# Side-chain swaps in a minibinder for Gem-associated protein 6

Target, Gem (nuclear organelle) associated protein 6 from Saprolegniaceae: MAAHAVYVAHADLVGAAVVLRQTNMSFLRGALFSLDPENGVAVLLTLDDEATAVQSRAVMGHAIAAIEEDADGGVDIAALRAWVDARGQSKRFELHEAALPALQAFLTSRCIETTMGAENQLLVFGGAATISPPYDAYAISCQNDFVAQRLKGLLHEWEATT

Starting binder, 76 residues: MSTRSFEFEDKDRFPGFKFIIEFNDDEDDYDVLLAQAVAIFLDMFLLPDADDEEYEEAREEFLEEMSESLEEFLEQ

Backbone model:
């Protein structure tokens, strides 16, 4: 799976407790700390057995088969977030789920209707374009170049006002 | 298709933190994984307020150190 595709598919899980299934059928559990759109590396954080140290695990995107939310999997997300916050790295550990209502409000303010499609895709212009999590210019899918460029411009304007 | 885990820690400089690289197959790009590991260590521990020169010097030194450790791991 290409690095961009891994990012688009799973970036909305950054900051959440997840289970990562690798292509070799093994599983890793942790808080998804980062997912790089250019190189596809996923980084998970866990506490060690004694809960005194943090472990950071890096996995290449081509080795990822799936990432799914796993709130009940025993990952102490609150402790890990506190650990990250204490080092001033909260921005790297932000959950993208709050972005969607703000983006919809922005588009509505520009008289652009949106609806929700499959997999948290935001349907725009009657479905002629979609915006997937994390709802940035890299996440636009549209076959019409004029529509795509208009939508990219709107996303850049939105990012400038937020 | 064997899985291997490379572990790196330095309790003197990076107390309470361990970095782990999960190798899935022989096609993993080690340079990319090491660069990510170094960035995380520096951002978390050493250089939240370093200037660009201090950061780059620390990054190059730490990258060399981790690369040597990884080469030893891979020869096992």
């Amino acid at each position: 799976m290409a690095a961009h595709a891994v990012y688009v598919a799973h970036a909305d899980l950054v900051g959440a407790a997840v289970v990562l299934r690798q292509t070799n059928m093994s599983f890793l559990r942790g808080a998804l700390f980062s997912l790089d759109p250019e190189n596809g590396v996923a980084v998970l954080l866990t506490l060690d057995d004694e809960a005194t140290a943090v472990q950071s695990r890096a996995v290449m995107g081509h080795a990822i088969a799936a990432i799914e939310e796993d709130a009940d999997g025993g990952v102490d997300i609150a402790a890990l977030r506190a650990w990250v916050d204490a080092r001033g790295q909260s921005k790297r550990f932000e959950l993208h789920e709050a972005a969607l209502p703000a983006l919809q409000a922005f588009l509505t303010s520009r008289c652009i209707e949106t609806t929700m499609g499959a997999e948290n895709q935001l349907l725009v212009f009657g479905g002629a374009a979609t915006i997937s999590p994390p709802y940035d210019a890299y996440a636009i899918s549209c076959q019409n170049d004029f529509v795509a460029q208009r939508l990219k411009g709107l996303l850049h304007e939105w990012e400038a006002t937020t | 298709m064997s899985t291997r885990s490379f572990e790196f820690e330095d309790k003197d400089r990076f107390p309470g933190f361990k970095f782990i690289i999960e190798f899935n197959d022989d096609e993993d790009d080690y340079d990319v994984l090491l660069a990510q590991a170094v960035a995380i260590f520096l951002d978390m521990f050493l250089l939240p307020d370093a200037d660009d020169e201090e950061y780059e010097e620390a990054r190059e030194e730490f990258l060399e150190e981790m690369s040597e450790s990884l080469e030893e791991f891979l020869e096992q």

In the starting complex, the binder's second strand paired with the target strand running from Val54 to Ala58. Its first helix lay against a largely hydrophobic target surface including Phe33, Val41, Val43, Met60 and Trp83. All structures below, and every gain, loss or lack of change in binding, were computed rather than measured. Each mutant carried two swaps in the binder and was compared with the parent, the best design up to that point.

## 1. Phe19 to Thr and Met44 to Leu

These swaps were predicted to be neutral for binding, and the parent was retained. On the second strand, Thr19 replaced aromatic packing against target Ser56 and Ala58 with a hydrogen bond to Ser56. In the first helix, Leu44 kept methionine's contacts with target Phe33 and Trp83 but no longer reached Arg87 or Gln89.

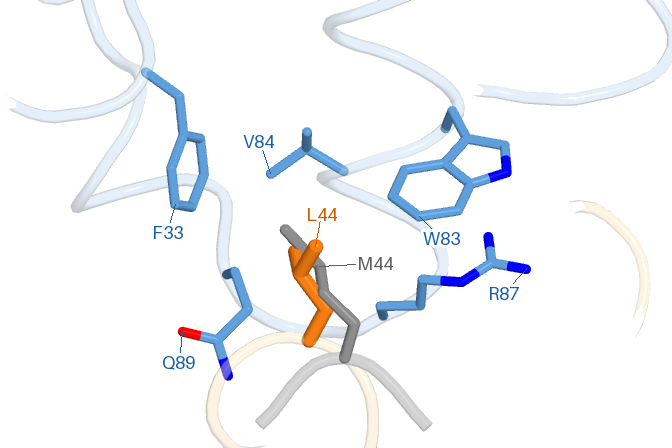
Met44 to Leu near target Phe33, Trp83, Arg87 and Gln89, with the old side chain gray, the new one orange and target residues blue. The close-ups each come from a single predicted structure, whose polar contacts are dashed; the discussion ignores those that don't recur across predictions.

## 2. Lys18 to Thr and Leu33 to Met

After these swaps, the modelled binder held the target more tightly, and the mutant became the parent. Thr18 kept the backbone hydrogen bonds to target Val54 and Ser56 and added packing on Gln55. Helix residue Met33 touched only target Met60, giving up Val41 and Ala58. The binder shifted, bringing its Ile21, Glu22 and Phe23 against Met60 too. This longer strand contact may explain the gain, which could not be assigned to either swap.

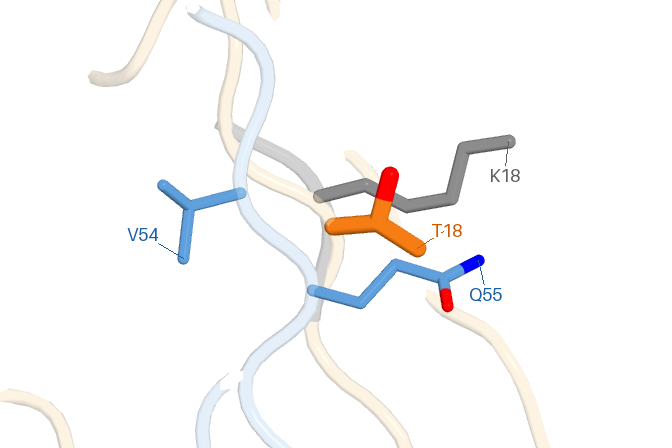
Lys18 to Thr beside target Val54 and Gln55.

## 3. Thr18 to Val and Ile20 to Asn

The predicted interaction lost strength against the parent, and neither swap was kept. Val18 reproduced threonine's contacts. Asn20 preserved the strand pairing and still touched target Arg57, but lost Gln55. A polar amide probably covers the aliphatic parts of those side chains less well than isoleucine.

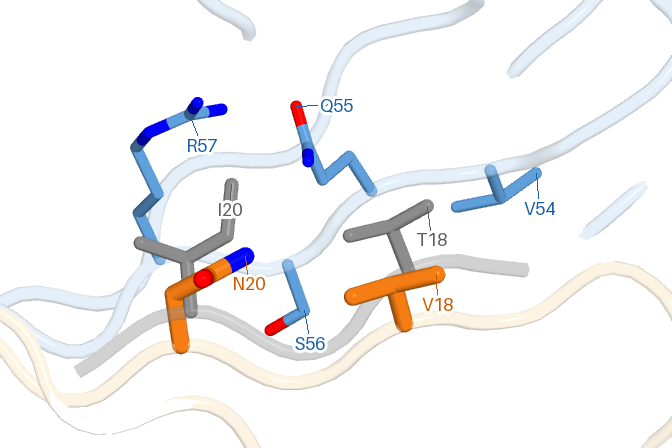
Ile20 to Asn and Thr18 to Val along target Val54, Gln55, Ser56 and Arg57.

## 4. Ile20 to Leu and Gln36 to Phe

This pair was expected to lower affinity sharply and was discarded. In the parent, Ile20 lay across target Gln55 and Arg57, and helix residue Gln36 touched target Asn39. The mutant could not be placed reliably, leaving no contacts to interpret. Leucine's weaker preference for strands and phenylalanine's bulk were both possible causes.

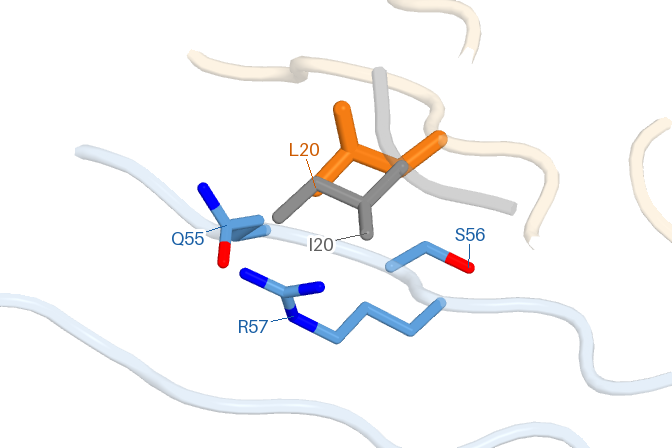
Ile20 to Leu near target Gln55, Ser56 and Arg57.

## 5. Asn24 to His and Met33 to Tyr

With these swaps, computed affinity slipped, and the parent stood. At the end of the second strand, binder Asn24 had hydrogen-bonded to target Thr23 and the His62 backbone; histidine bonded to Gln22 instead. Tyr33 stayed on target Met60 and added a hydrogen bond to His62. However, the binder moved and its Ile21 left Met60, suggesting that the larger rings fitted at a cost elsewhere.

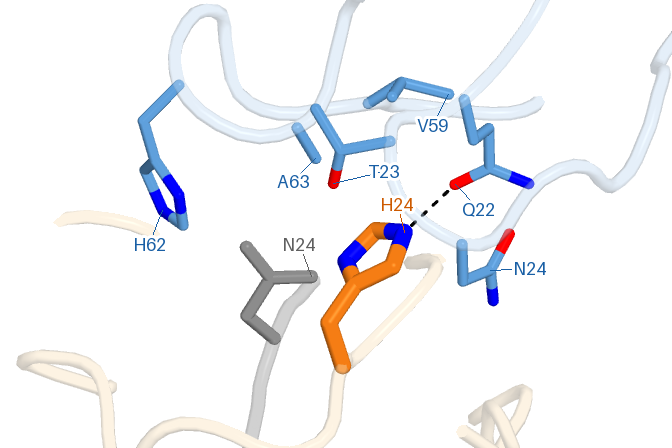
Asn24 to His among target Gln22, Thr23, Asn24, His62 and Ala63.

## 6. Glu22 to Leu and Phe23 to Ala

These swaps were predicted to be strongly unfavorable and were dropped. Glu22 had formed a salt bridge with target Arg57, packed on Leu28 and Val59, and made backbone hydrogen bonds to Ala58 and Met60. In the shifted complex, Leu22 merely grazed target Gln22, and Ala23 lacked phenylalanine's contact with Met60. Removing the charge and the ring together apparently released this end of the strand.

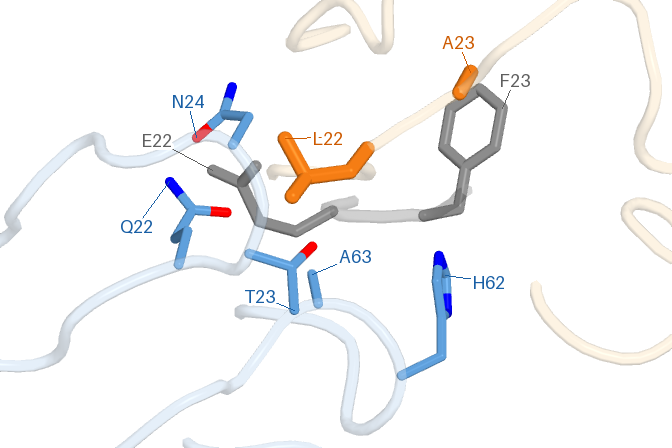
Glu22 to Leu and Phe23 to Ala near target Gln22, Thr23 and His62, with the old binder superimposed on the new pose.

## 7. Phe17 to Tyr and Glu22 to Arg

The modelled mutant held the target far more loosely than the parent and was set aside. No dependable binding arrangement emerged. Arg22 put a positive charge where glutamate had paired with target Arg57, making repulsion a plausible cause. Tyr17 also added a hydroxyl to a ring that had rested on nonpolar target Val54 and Trp83.

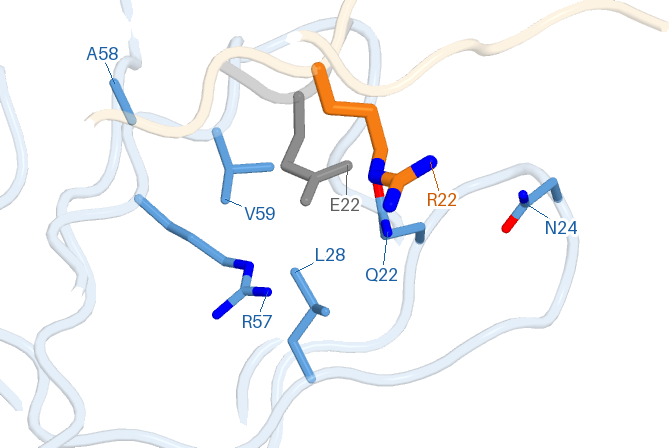
Glu22 to Arg near target Leu28, Arg57 and Val59, with the mutant superimposed on the parent's pose.

## 8. Ile21 to Gln and Phe41 to Tyr

The computed interaction lost much of the parent's strength, and both swaps were discarded. Strand residue Gln21 exchanged packing on target Met60 for a hydrogen bond to the Ala58 backbone. In the helix, Tyr41 lost phenylalanine's contacts with target Ser56 and Ala58, and the binder shifted. One hydrogen bond seemed poor compensation for the nonpolar packing lost at both sites.

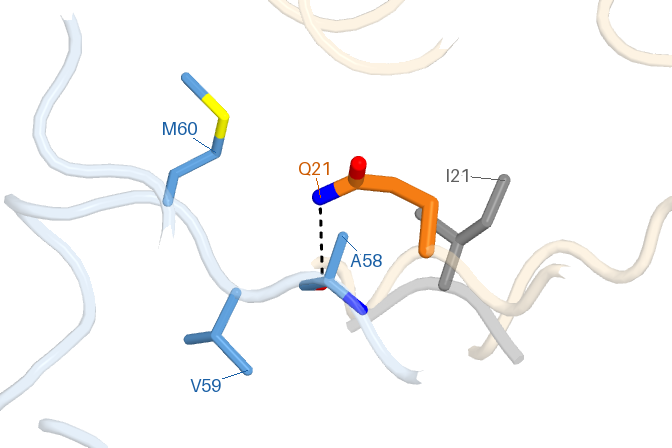
Ile21 to Gln beside target Ala58, Val59 and Met60.

## 9. Thr18 to His and Met33 to Leu

This combination was expected to reduce affinity greatly and was not kept. His18 maintained the strand pairing and the contact with target Gln55, while the restored Leu33 still touched target Met60. These local contacts did not explain the loss. The binder did move, however, separating its Ile21 from Met60 and its Glu22 from target Leu28.

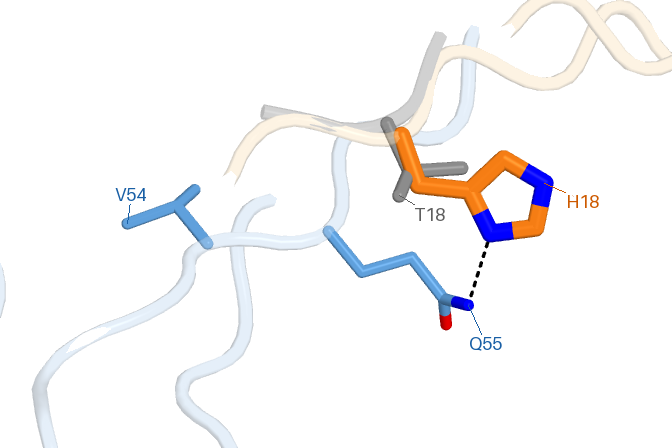
Thr18 to His beside target Val54 and Gln55.

## 10. Ile21 to Trp and Phe45 to Tyr

Where these swaps were made, predicted affinity fell, so the parent remained. Trp21 still touched target Met60, but in the shifted complex binder Glu22 and Phe23 no longer did. Helix residue Tyr45 left phenylalanine's site on target Phe33, Leu45 and Ser56 and hydrogen-bonded to Arg87. Extra bulk on the strand or a hydroxyl in that mostly nonpolar site could have displaced the binder.

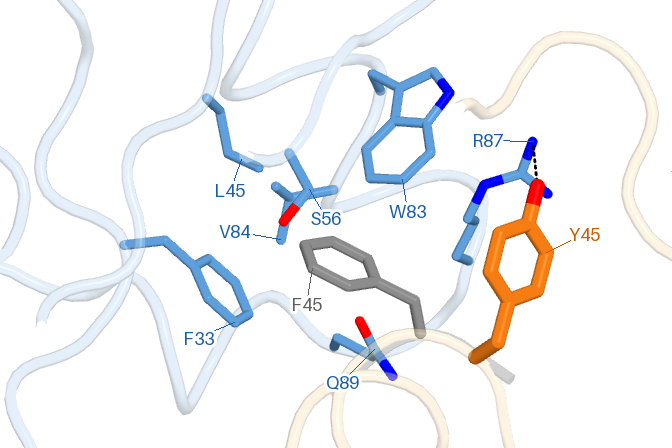
Phe45 to Tyr among target Phe33, Leu45, Ser56 and Arg87.

## 11. Met33 to Arg and Pro48 to Val

The pair was computed to be unfavorable for binding and was dropped. Arg33 kept contact with target Met60 and hydrogen-bonded to the Asn39 backbone. Loop residue Val48 packed on target Gln89, which proline had only brushed. These additions were perhaps outweighed by lost packing elsewhere, including binder Ile21 on Met60 and Glu22 on target Leu28.

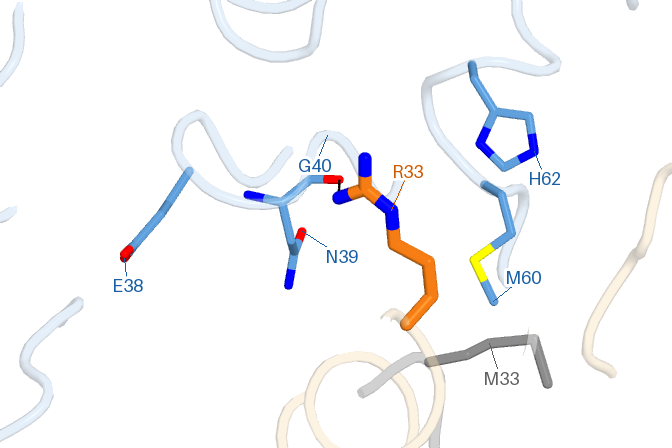
Met33 to Arg near target Asn39, Met60 and His62, with the old binder superimposed on the new pose.

## 12. Thr3 to Ile and Phe41 to Trp

After these swaps, the binder was predicted to grip the target more tightly, and the mutant became the parent. On the first strand, Ile3 packed on target Asn24 and Ala63, where threonine had touched Gln22 and Asn24. Trp41 retained packing on target Ser56 and Ala58 and added a hydrogen bond to Ser56. Unlike Tyr41 in mutant 8, it supplied a polar group while staying in contact, although either swap could have driven the gain.

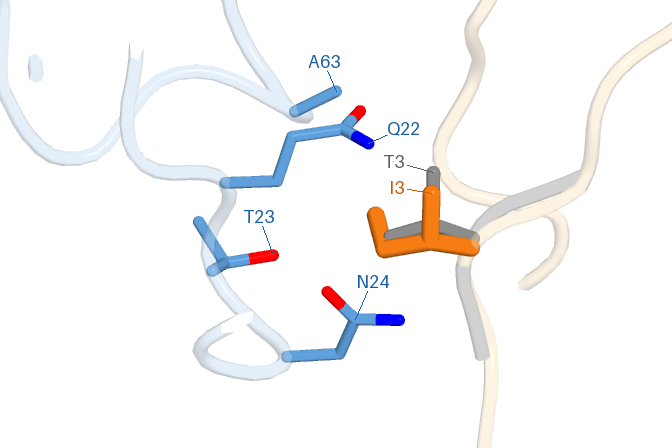
Thr3 to Ile near target Gln22, Asn24 and Ala63.

## 13. Thr18 to Pro and Met44 to Asp

The modelled interaction was weaker than the parent's, and neither swap was retained. Proline has no backbone NH to donate, and Pro18 lost the strand hydrogen bonds to target Val54 and Ser56. The bond from binder Gly16 to Val54 also disappeared. Asp44 stayed on target Phe33 and formed a salt bridge with Arg92, which apparently did not offset the frayed strand.

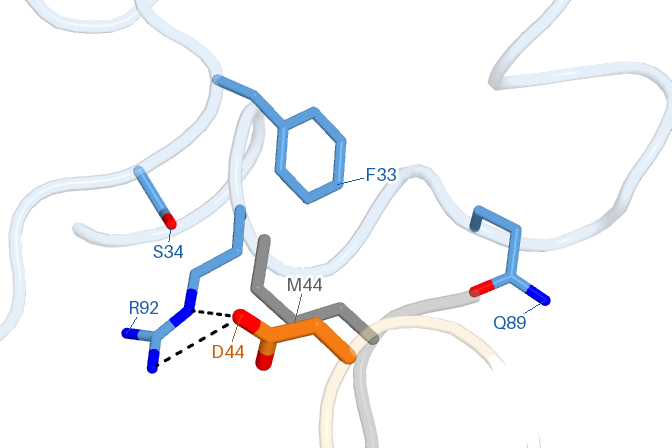
Met44 to Asp near target Phe33, Ser34, Gln89 and Arg92.

## 14. Phe17 to Ile and Asp49 to Trp

These swaps were expected to raise affinity, and the mutant became the parent. Strand residue Ile17 kept contact with target Trp83 and exchanged Ser56 for Arg87. In the loop after the first helix, Asp49 had made no lasting contact, whereas Trp49 packed on target Gly88, Lys91, Arg92 and Leu95. A broad indole suits such a helical surface of long aliphatic side-chain segments. This new patch plausibly contributed, though it was not tested alone.

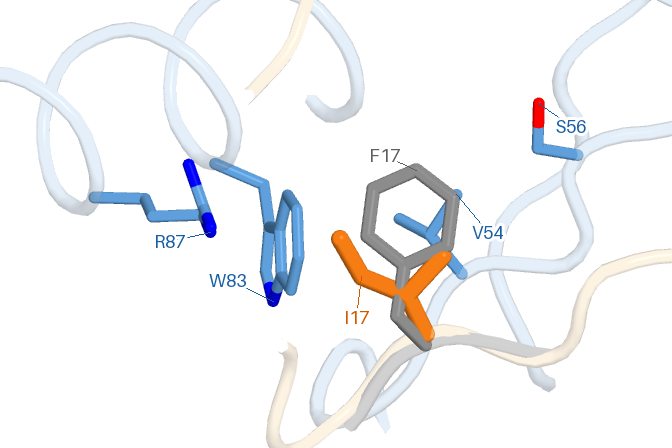
Phe17 to Ile near target Ser56, Trp83 and Arg87, with the old binder superimposed on the new pose.

## 15. Gln36 to Asp and Leu47 to Met

With these swaps, predicted affinity was preserved, and the parent was kept. The shorter Asp36 still touched target Asn39 but not Met60. Loop position 47 stayed clear of the target with either side chain. Binder Asn24 lost its hydrogen bonds to target Thr23 and the His62 backbone, while binder Asp28 gained packing on Met60 and His62.

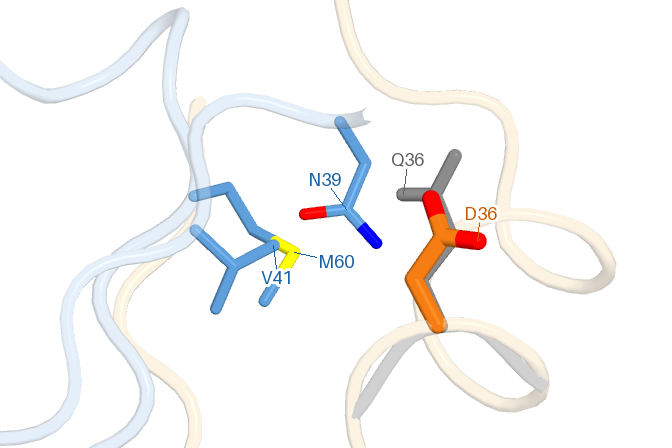
Gln36 to Asp near target Asn39, Val41 and Met60.

## 16. Met1 to Ser and Glu27 to Tyr

The pair was computed to be neutral and was not carried forward. Like methionine, the terminal Ser1 only skimmed the target near Asn24. Loop residue Tyr27 packed on target His62, as glutamate had. Both positions seemed peripheral enough to accept quite different chemistry.

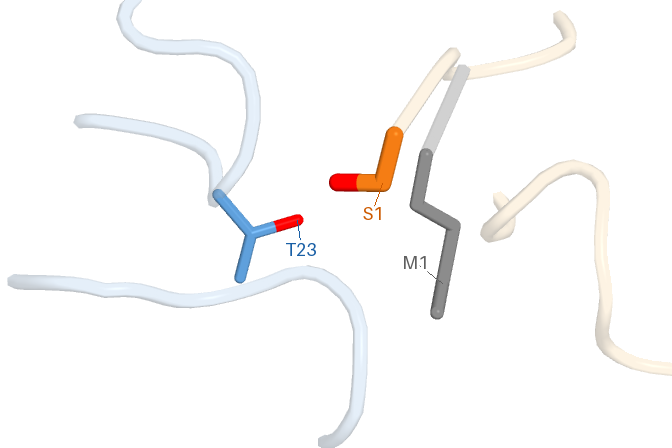
Met1 to Ser beside target Thr23.

## 17. Phe23 to Tyr and Gln36 to Asp

The modelled binder held the target more loosely than the parent, which was retained. Tyr23 lost phenylalanine's packing on target Met60. Asp36 also left Met60, but hydrogen-bonded to target Asn39. Because Asp36 had been tolerated in mutant 15, Tyr23 was the likelier cause, perhaps because its hydroxyl fitted poorly beside the methionine.

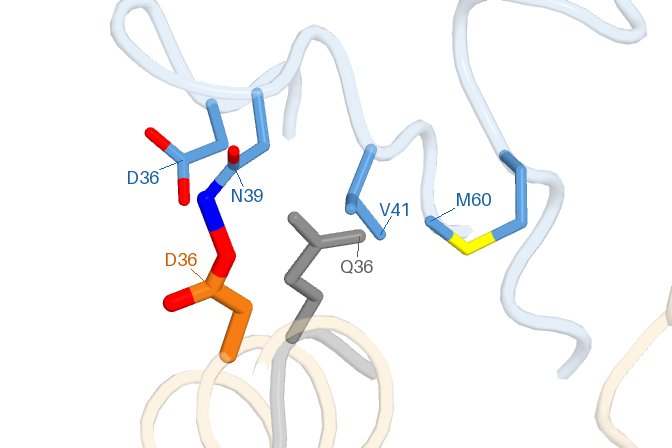
Gln36 to Asp near target Asp36, Asn39, Val41 and Met60.

## 18. Ala39 to Lys and Met66 to Leu

The predicted interaction lost strength, and both swaps were dropped. Neither position 39 in the first helix nor position 66 in the second made stable target contact, before or after. Binder Asn24 lost contact with target Thr23 and Ala63, but that had also happened in the neutral mutant 15. The contacts therefore left this result unexplained.

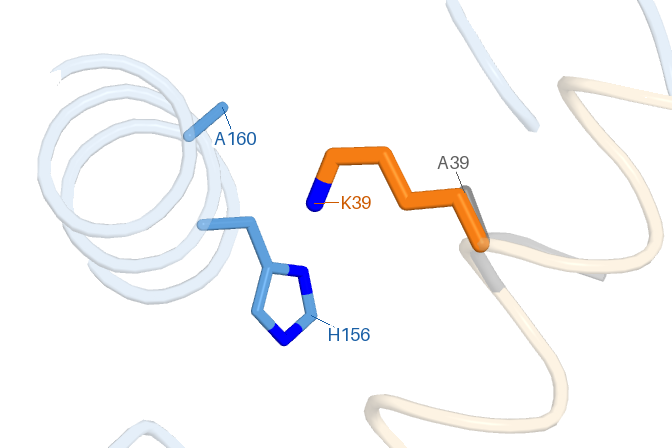
Ala39 to Lys with target His156 and Ala160, and the old binder superimposed on the new pose.

## 19. Met1 to Leu and Glu22 to Asp

These swaps were expected to lower affinity and were not kept. Leu1 lost only a marginal contact with target Asn24. Asp22 preserved the salt bridge with target Arg57, but lost the packing on Leu28, Arg57 and Val59 and the backbone bonds to Ala58 and Met60. Charge alone thus appeared insufficient, with glutamate's extra methylene probably providing the necessary reach.

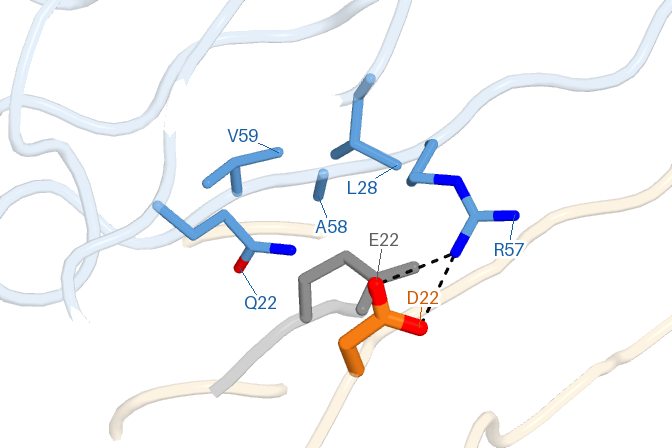
Glu22 to Asp among target Leu28, Arg57, Ala58 and Val59.

## The best design and the target's preferences

Mutant 14 was the best design, with a confidently modelled interface and predicted binding far stronger than the starting binder's. It combined Thr3 to Ile, Phe17 to Ile, Lys18 to Thr, Leu33 to Met, Phe41 to Trp and Asp49 to Trp.

Final binder: MSIRSFEFEDKDRFPGITFIIEFNDDEDDYDVMLAQAVAIWLDMFLLPWADDEEYEEAREEFLEEMSESLEEFLEQ

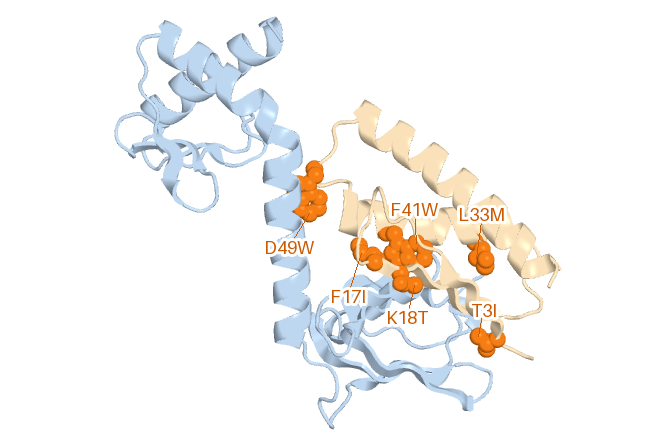
The whole final complex, with the target pale blue, the binder pale orange and side chains that differ from the start as orange spheres.

The predictions favored a binder strand paired with target Val54 to Met60 through the backbones of Gly16, Thr18, Ile20 and Glu22. Along it, they favored isoleucine at position 20, over target Gln55 and Arg57, and glutamate at 22, supplying both charge and reach. Target Met60 was best covered by nonpolar side chains, namely binder Ile21, Phe23 and Met33.

Beside the strand, the preferred design placed helix residues Ile40 and Met44 on the hydrophobic surface around target Val43, while Trp41 both packed on and hydrogen-bonded to target Ser56. At the edges, binder Ile3 met target Ala63, Ile17 met Trp83, and Trp49 covered the helix from Gly88 to Leu95. Binder positions 1, 19, 27, 44 and 47 each tolerated a swap, as did Gln36 to Asp.

Because swaps came in pairs, individual preferences remained inferences. The predictions argued against proline within the paired strand, against shortening, neutralizing or reversing the charge of Glu22, and against tyrosine at the phenylalanine sites tested. They also disfavored gaining an isolated hydrogen bond or salt bridge at the expense of strand pairing or the packing around target Met60.